Mutating a nanobody against an OmpR/PhoB-type domain

The target is a bacterial OmpR/PhoB-type domain-containing protein.

Target sequence: MTDAPGTRLTCGSIVLDTERRLLTCRDGPHHLTPKESQLLEAFLRHQGQVLSRQFLMKLVWDTDFVQDTRTLEVHVHWLRQKIESGTGAPHMIHTVRGVGYVFRPDGAPPEGLATPSDRQ

Starting nanobody, numbered sequentially rather than by an antibody scheme: QVQLVESGGGLVQPGGSLRLSCAASGFTFSDYSMNWYRQVPGQGLEWVTSIIYDGLTDYADSVKGRFTVSRDNPKSTVSLQMNSLKPEDTGVYYCMARDYDTGDERHWGQGTQVTVSS

Here is the predicted structure of the unmutated complex.
Amino acid sequence: MTDAPGTRLTCGSIVLDTERRLLTCRDGPHHLTPKESQLLEAFLRHQGQVLSRQFLMKLVWDTDFVQDTRTLEVHVHWLRQKIESGTGAPHMIHTVRGVGYVFRPDGAPPEGLATPSDRQ
Amino acid sequence: QVQLVESGGGLVQPGGSLRLSCAASGFTFSDYSMNWYRQVPGQGLEWVTSIIYDGLTDYADSVKGRFTVSRDNPKSTVSLQMNSLKPEDTGVYYCMARDYDTGDERHWGQGTQVTVSS
């Protein structure tokens, strides 16, 4: 029952249906915007690889202009909130300062773990 | 010291409304996204909504059109207006602040109970 490549991407508890732009994860399904879906697809296809801001802006937004990457930062934040939810949840999309981002599905929790249980 | 304090929870009938508030201190509020999560008994945390910068928002499918998040950066507060409440909205609602830069810092409040019951 294996699909064509790029139709459905699975990594751990994360399932992305690229045709429907439907993300399924631990807290249920999320419909993604086209850019959210394309960005997550890029991360899922390049697990463990550092993807530069320039590469991601070209791939998802079709632009070589990288003087202002706010739209990329916003979309990374939207994805993080959906796939990294919960106390002690792994930090999957990591910022590589001055370069870009890397996706690691089994990432360790951030150092200095400040969870609700630690703060309450 | 970083502190987030939620308030405004309570008991409400189905179809009713509540407004939650989260007061923040100990960090530069405008440098953080503000997020609402909820804990249903026996389940993990569920992402509800986020607000970043000066008002960019995103909502879980289950709450779109019923919930509205807002932030007041000068007052270091974030609010969640919850309308048309359903029993399935019952849970402990937490606010969470996350830095825009790396996302490594996650600061959580203590939570406020919302109960939707006849």

All structures and binding outcomes here are computed, not measured.

1. Does R106->I weaken or strengthen the nanobody's predicted grip on the target? It weakens it greatly. In CDR3, R106 hydrogen-bonds to the backbone of target E84 and A89, whereas the variant cannot be placed reliably on the target. An isoleucine side chain donates no hydrogen bonds, which may explain the loss. The starting design remains the parent sequence.

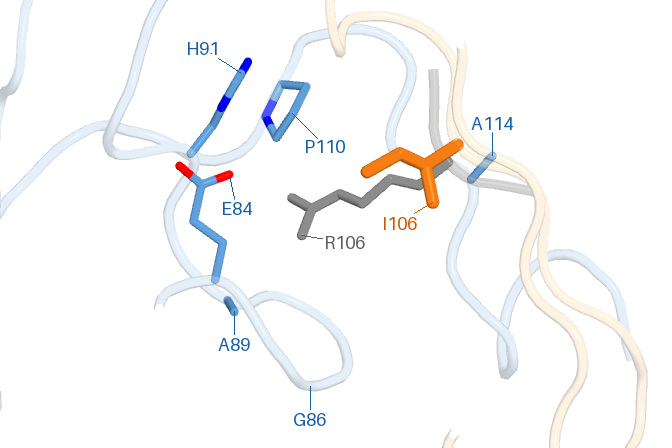
R106->I near target E84, A89 and H91, overlaid on the parent's pose, with the old side chain gray, the new one orange and target residues blue. Throughout, dashed lines are the polar contacts of just the one model drawn; the text follows the consensus of the predictions, so the two can differ.

2. What happens to affinity when L56->H is introduced? Predicted affinity falls sharply. L56, in CDR2, only grazes target R70, V74 and W78, yet histidine leaves the binding mode uncertain. A more polar side chain may suit the valine and tryptophan poorly, though such light contact hardly explains so large a drop.

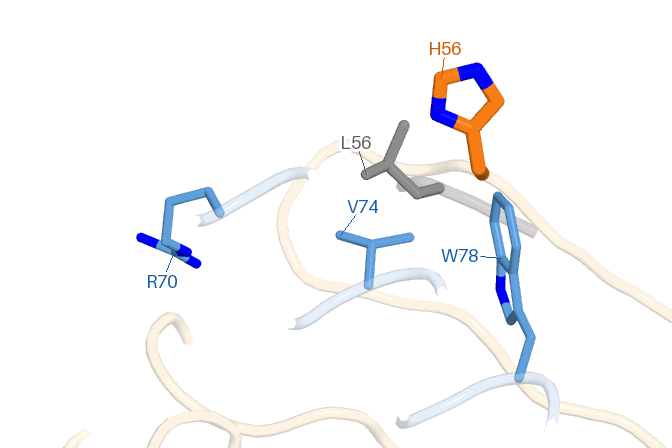
L56->H beside target R70, V74 and W78.

3. Is the L56->N variant expected to bind at least as well as the parent sequence? No, it falls far short. Leucine's faint contact with target R70, V74 and W78 gives way to a complex with no dependable arrangement. Asparagine is close to leucine in size, so the two replacements together suggest that nonpolar character matters here. L56 stays.

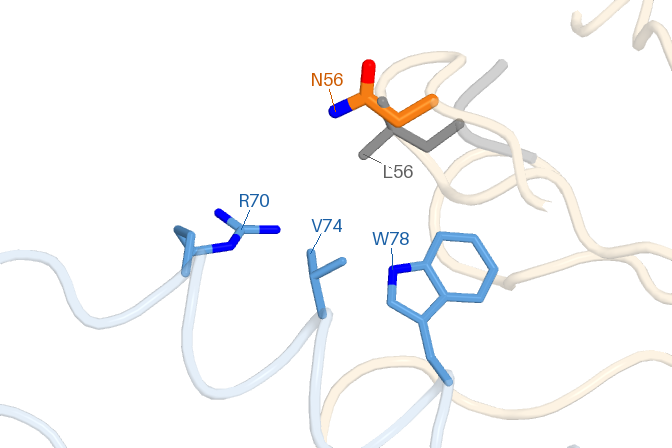
L56->N beside target R70, V74 and W78.

4. What is the net effect of T102->N on binding? A large predicted loss. In CDR3, T102 hydrogen-bonds through its backbone to target R80 and H91 and rests against target T95. The variant finds no convincing position. Asparagine has the same backbone groups, so threonine's compact, branched side chain may be what holds them in place.

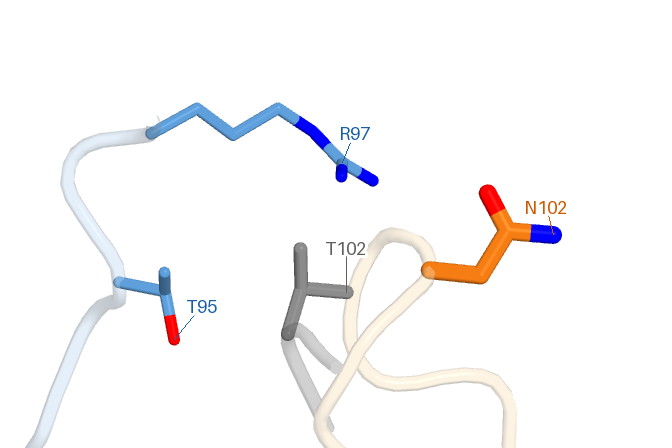
T102->N near target T95 and R97, overlaid on the parent's pose.

5. Does R106->Y loosen or tighten the modelled grip? It loosens it severely. No trustworthy complex emerges once the CDR3 arginine that bonds to the backbone of target E84 and A89 is replaced. Tyrosine can donate a hydrogen bond but fares badly, like isoleucine, suggesting a need for arginine's reach, charge or multiple donors.

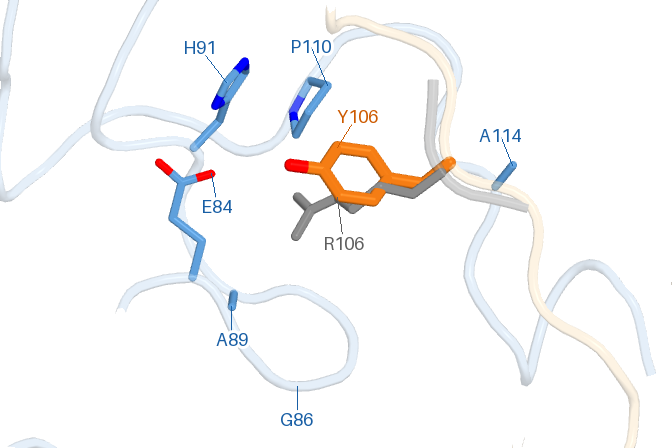
R106->Y near target E84, A89 and H91, overlaid on the parent's pose.

6. How does affinity respond to Y53->K? Predicted affinity rises. In CDR2, Y53 lies against target R70 and V74, while lysine makes no lasting contact. Its binder neighbor D54, however, gains a salt bridge to target R70. The benefit therefore seems indirect: removing the ring may let those opposite charges meet. This variant becomes the parent sequence.

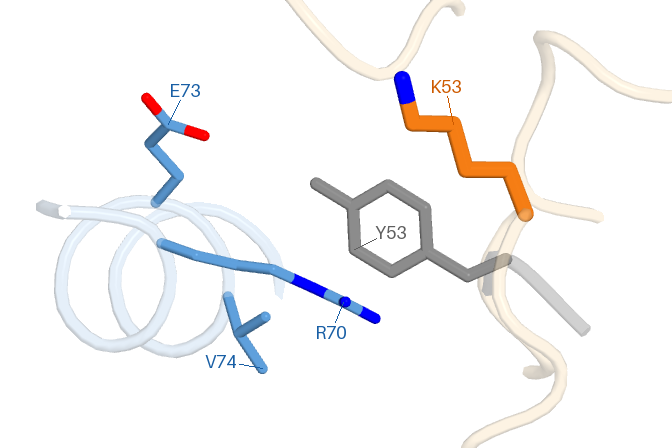
Y53->K with target R70, E73 and V74.

7. Does D104->Y clear the bar set by the new parent sequence? No, its predicted binding is far poorer. D104, in CDR3, hydrogen-bonds to target H91. Tyrosine instead presses against target H91, H94, L113 and P116 and hydrogen-bonds to H94. Nearby contacts reshuffle: binder R106 takes over a hydrogen bond to target H91 from binder R98, and binder Y100 loses its packing with target H77. The added surface apparently cannot offset disturbing the loop or removing its negative charge at this spot.

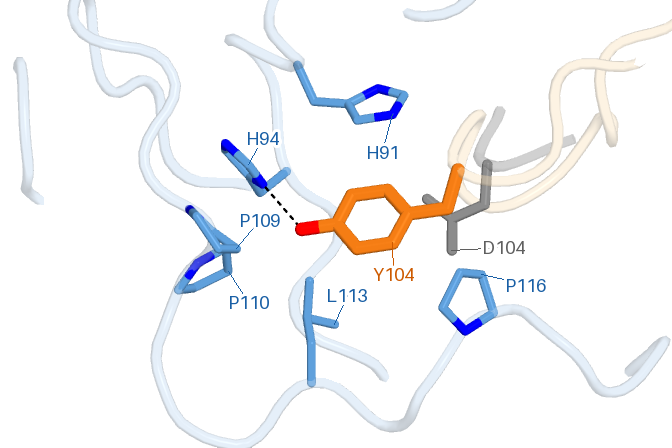
D104->Y among target H91, H94, L113 and P116.

8. What is the net result of D54->G? A loss in predicted binding. The CDR2 aspartate sits against target R70 and forms a salt bridge with it, whereas glycine keeps no stable contact. This supports the idea that the charge pair contributes to the gain from Y53->K, although glycine may also loosen the loop. D54 is retained.

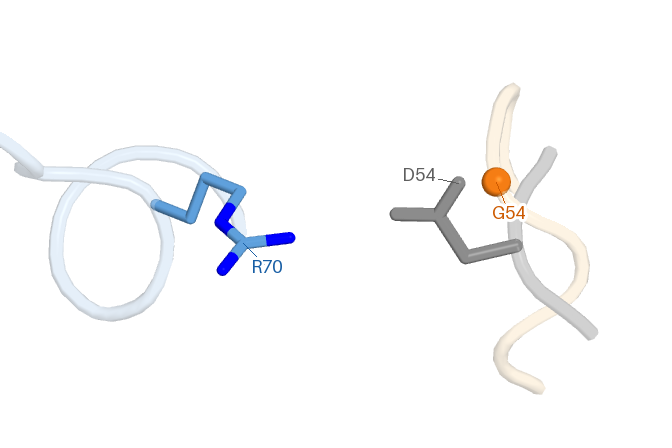
D54->G beside target R70.

9. Would N35->R weaken or strengthen the hold on the target? It is predicted to weaken it greatly. N35, in CDR1, just brushes target H77 and Q81, and with arginine the nanobody has no well-defined placement. There may be too little room against this target helix for a long, charged side chain.

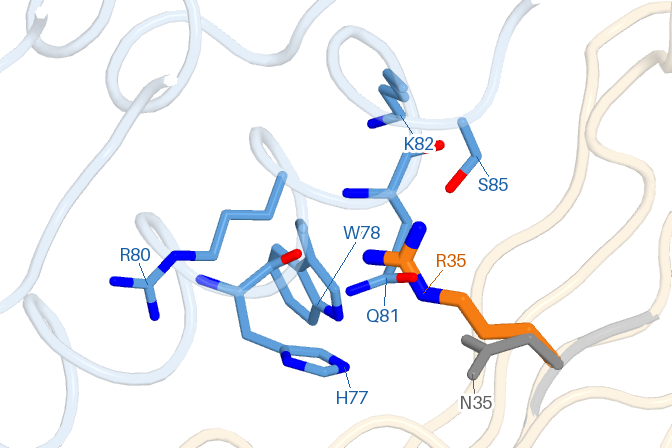
N35->R near target H77, R80 and Q81, overlaid on the parent's pose.

10. What happens to affinity with D101->G? Computed affinity falls steeply. In CDR3, D101 forms a salt bridge with target R97 and a backbone hydrogen bond to target T95. Glycine's backbone bonds to target H91 instead, and the nanobody shifts. Binder Y37 loses a hydrogen bond to target Q81, and binder R98 no longer leans on target R80. Lost charge and added flexibility could both contribute.

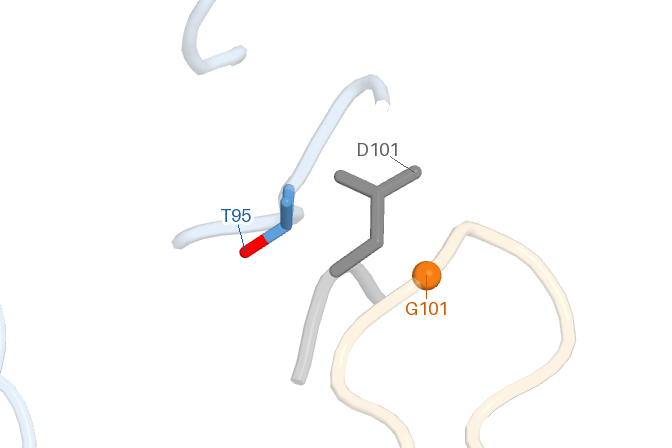
D101->G near target T95, with the parent nanobody overlaid on the variant's pose.

11. Does T102->D at least match the parent sequence? No, it is predicted to fall far short. Threonine's contacts with target R80, H91 and T95 give way to an unresolved binding mode, even though target R80 and R97 might seem to invite an acid. Aspartate and asparagine share a shape and an outcome, pointing to threonine's fit in CDR3 more than to charge.

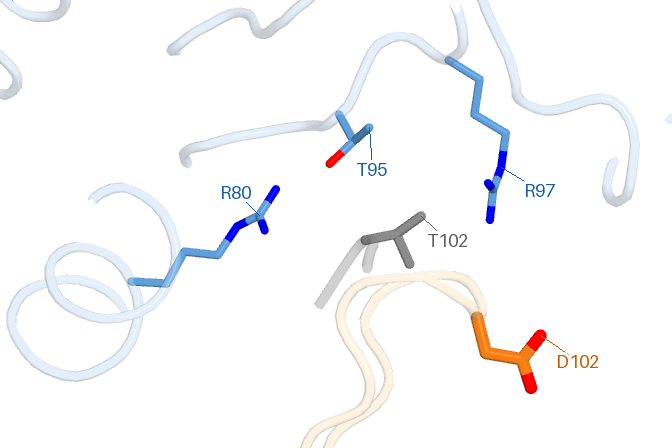
T102->D near target R80, T95 and R97, overlaid on the parent's pose.

12. What is the net effect of altering the parent sequence by Y100->F? A gain in predicted binding. In CDR3, Y100 lies against target E73 and H77 and hydrogen-bonds to the backbone of target V74. Phenylalanine gives up that bond and nestles against all three residues, while binder I52 eases off target H77. The ring may sit better on the helix without a hydroxyl, which is costly to strip of water. The mutation joins Y53->K in the parent sequence.

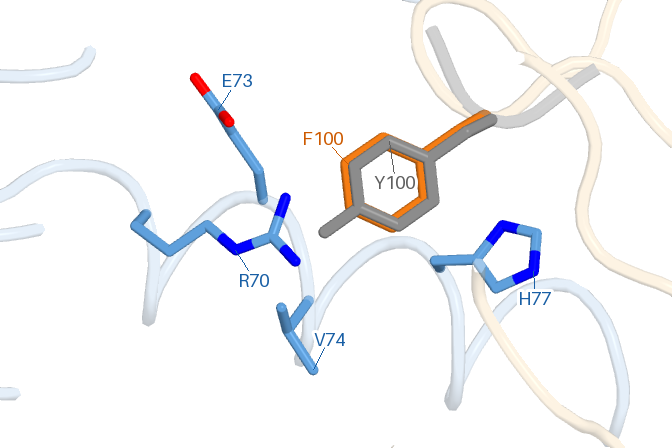
Y100->F with target E73, V74 and H77.

13. Is the grip weaker or stronger with I52->W? Far weaker, by prediction. I52, in CDR2, makes only glancing contact with target R70, V74 and H77, and tryptophan yields no credible docked arrangement. Light contact need not mean spare room, and this position may require a compact side chain.

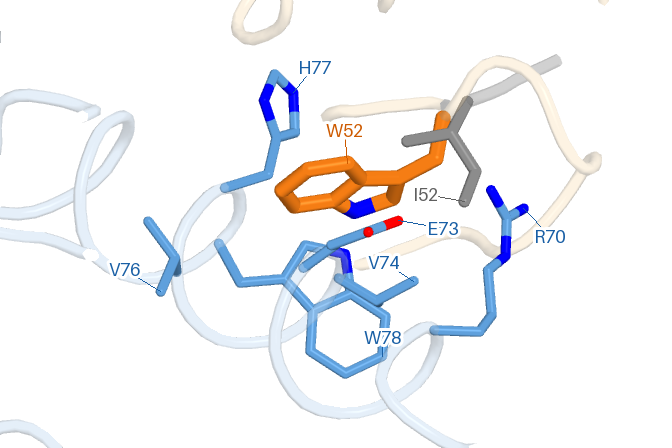
I52->W near target R70, V74, H77 and W78, overlaid on the parent's pose.

14. What does G103->S do to affinity? Predicted affinity drops a long way. G103, in CDR3, merely skims target R80 and H91, yet the serine variant has no reliable placement. The contacts do not explain this. Perhaps the loop needs a backbone bend that glycine adopts more easily than other residues.

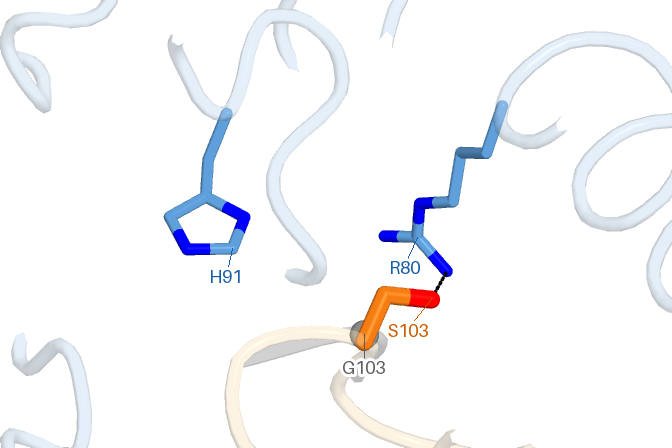
G103->S beside target R80 and H91.

15. Does R98->D measure up to the parent sequence? No, its modelled binding is much worse. Although close to the like charge of target R80, this CDR3 arginine lies against it, forms a salt bridge with target E84 and hydrogen-bonds to target H91. Aspartate offers only a hydrogen bond to target H77, and binder S33, L45 and R106 lose contacts with target H77, G86 and A89, respectively. Reaching E84 and H91 appears to matter more than relieving any repulsion.

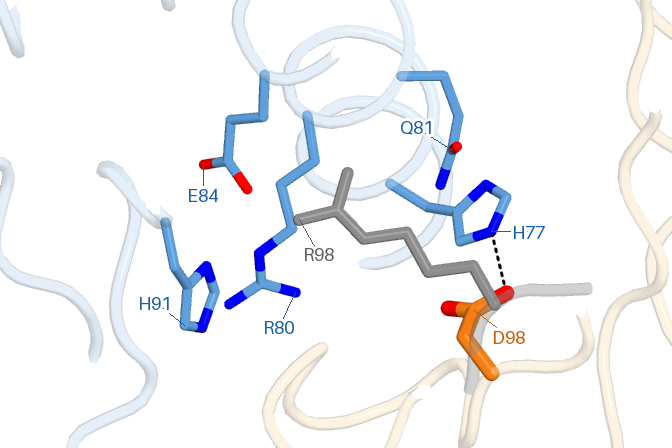
R98->D among target H77, R80, E84 and H91.

16. On balance, how does I52->K affect binding? It brings a large predicted loss. Isoleucine sits lightly by target R70, V74 and H77, while lysine leaves the nanobody's position in doubt. Repulsion from R70 is possible, but neutral tryptophan also fares badly, so a preference for a compact hydrophobic residue at this CDR2 site fits both results better.

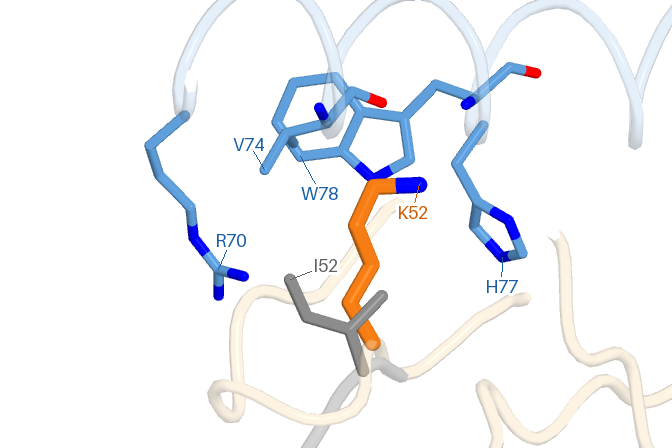
I52->K near target R70, V74 and H77, overlaid on the parent's pose.

The best design is Y53->K/Y100->F, which has a confidently modelled interface and is predicted to bind far better than the starting nanobody.

Its sequence: QVQLVESGGGLVQPGGSLRLSCAASGFTFSDYSMNWYRQVPGQGLEWVTSIIKDGLTDYADSVKGRFTVSRDNPKSTVSLQMNSLKPEDTGVYYCMARDFDTGDERHWGQGTQVTVSS

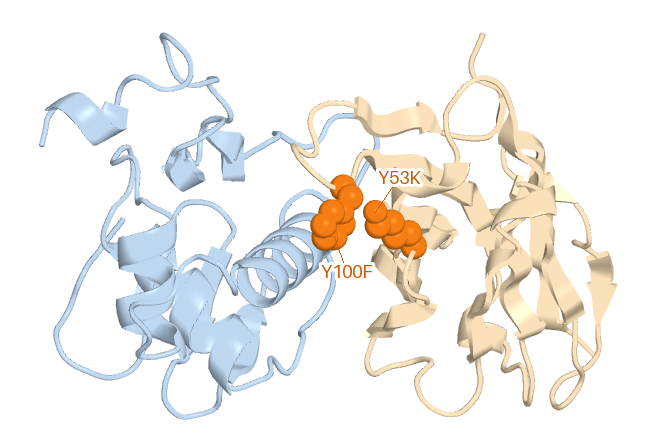
The whole final complex, with the target pale blue, the nanobody pale orange and the side chains of Y53->K/Y100->F as orange spheres.

The predictions favor a nonpolar ring against the target's helix, supported by well-placed polar contacts. In CDR3, that means F100 against target E73, V74 and H77, a long, positive R98 reaching target E84 and H91, and R106 bonding to the backbone of target E84 and A89. The loop's middle does best with acidic D101 and D104, branched T102 and tiny G103, near target R80, H91 and T95. In the best design, binder D101 shows its backbone bond to target T95 but not the earlier salt bridge.

In CDR2, the predictions favor an acid at 54 to pair with target R70, lysine over tyrosine at 53, and aliphatic residues at 52 and 56. Binder S33 meets target H77, binder D58 pairs with target K82, and framework residues Y37, L45, E46, W47, D61 and W108 cover the target around D27 to H31 and Q81 to T87, though no variant tests these positions.

The predictions disfavor stripping or reversing the binder's interface charges, reshaping the middle of CDR3, and treating lightly contacting positions such as 35, 52, 56 and 103 as free space for larger or more polar side chains.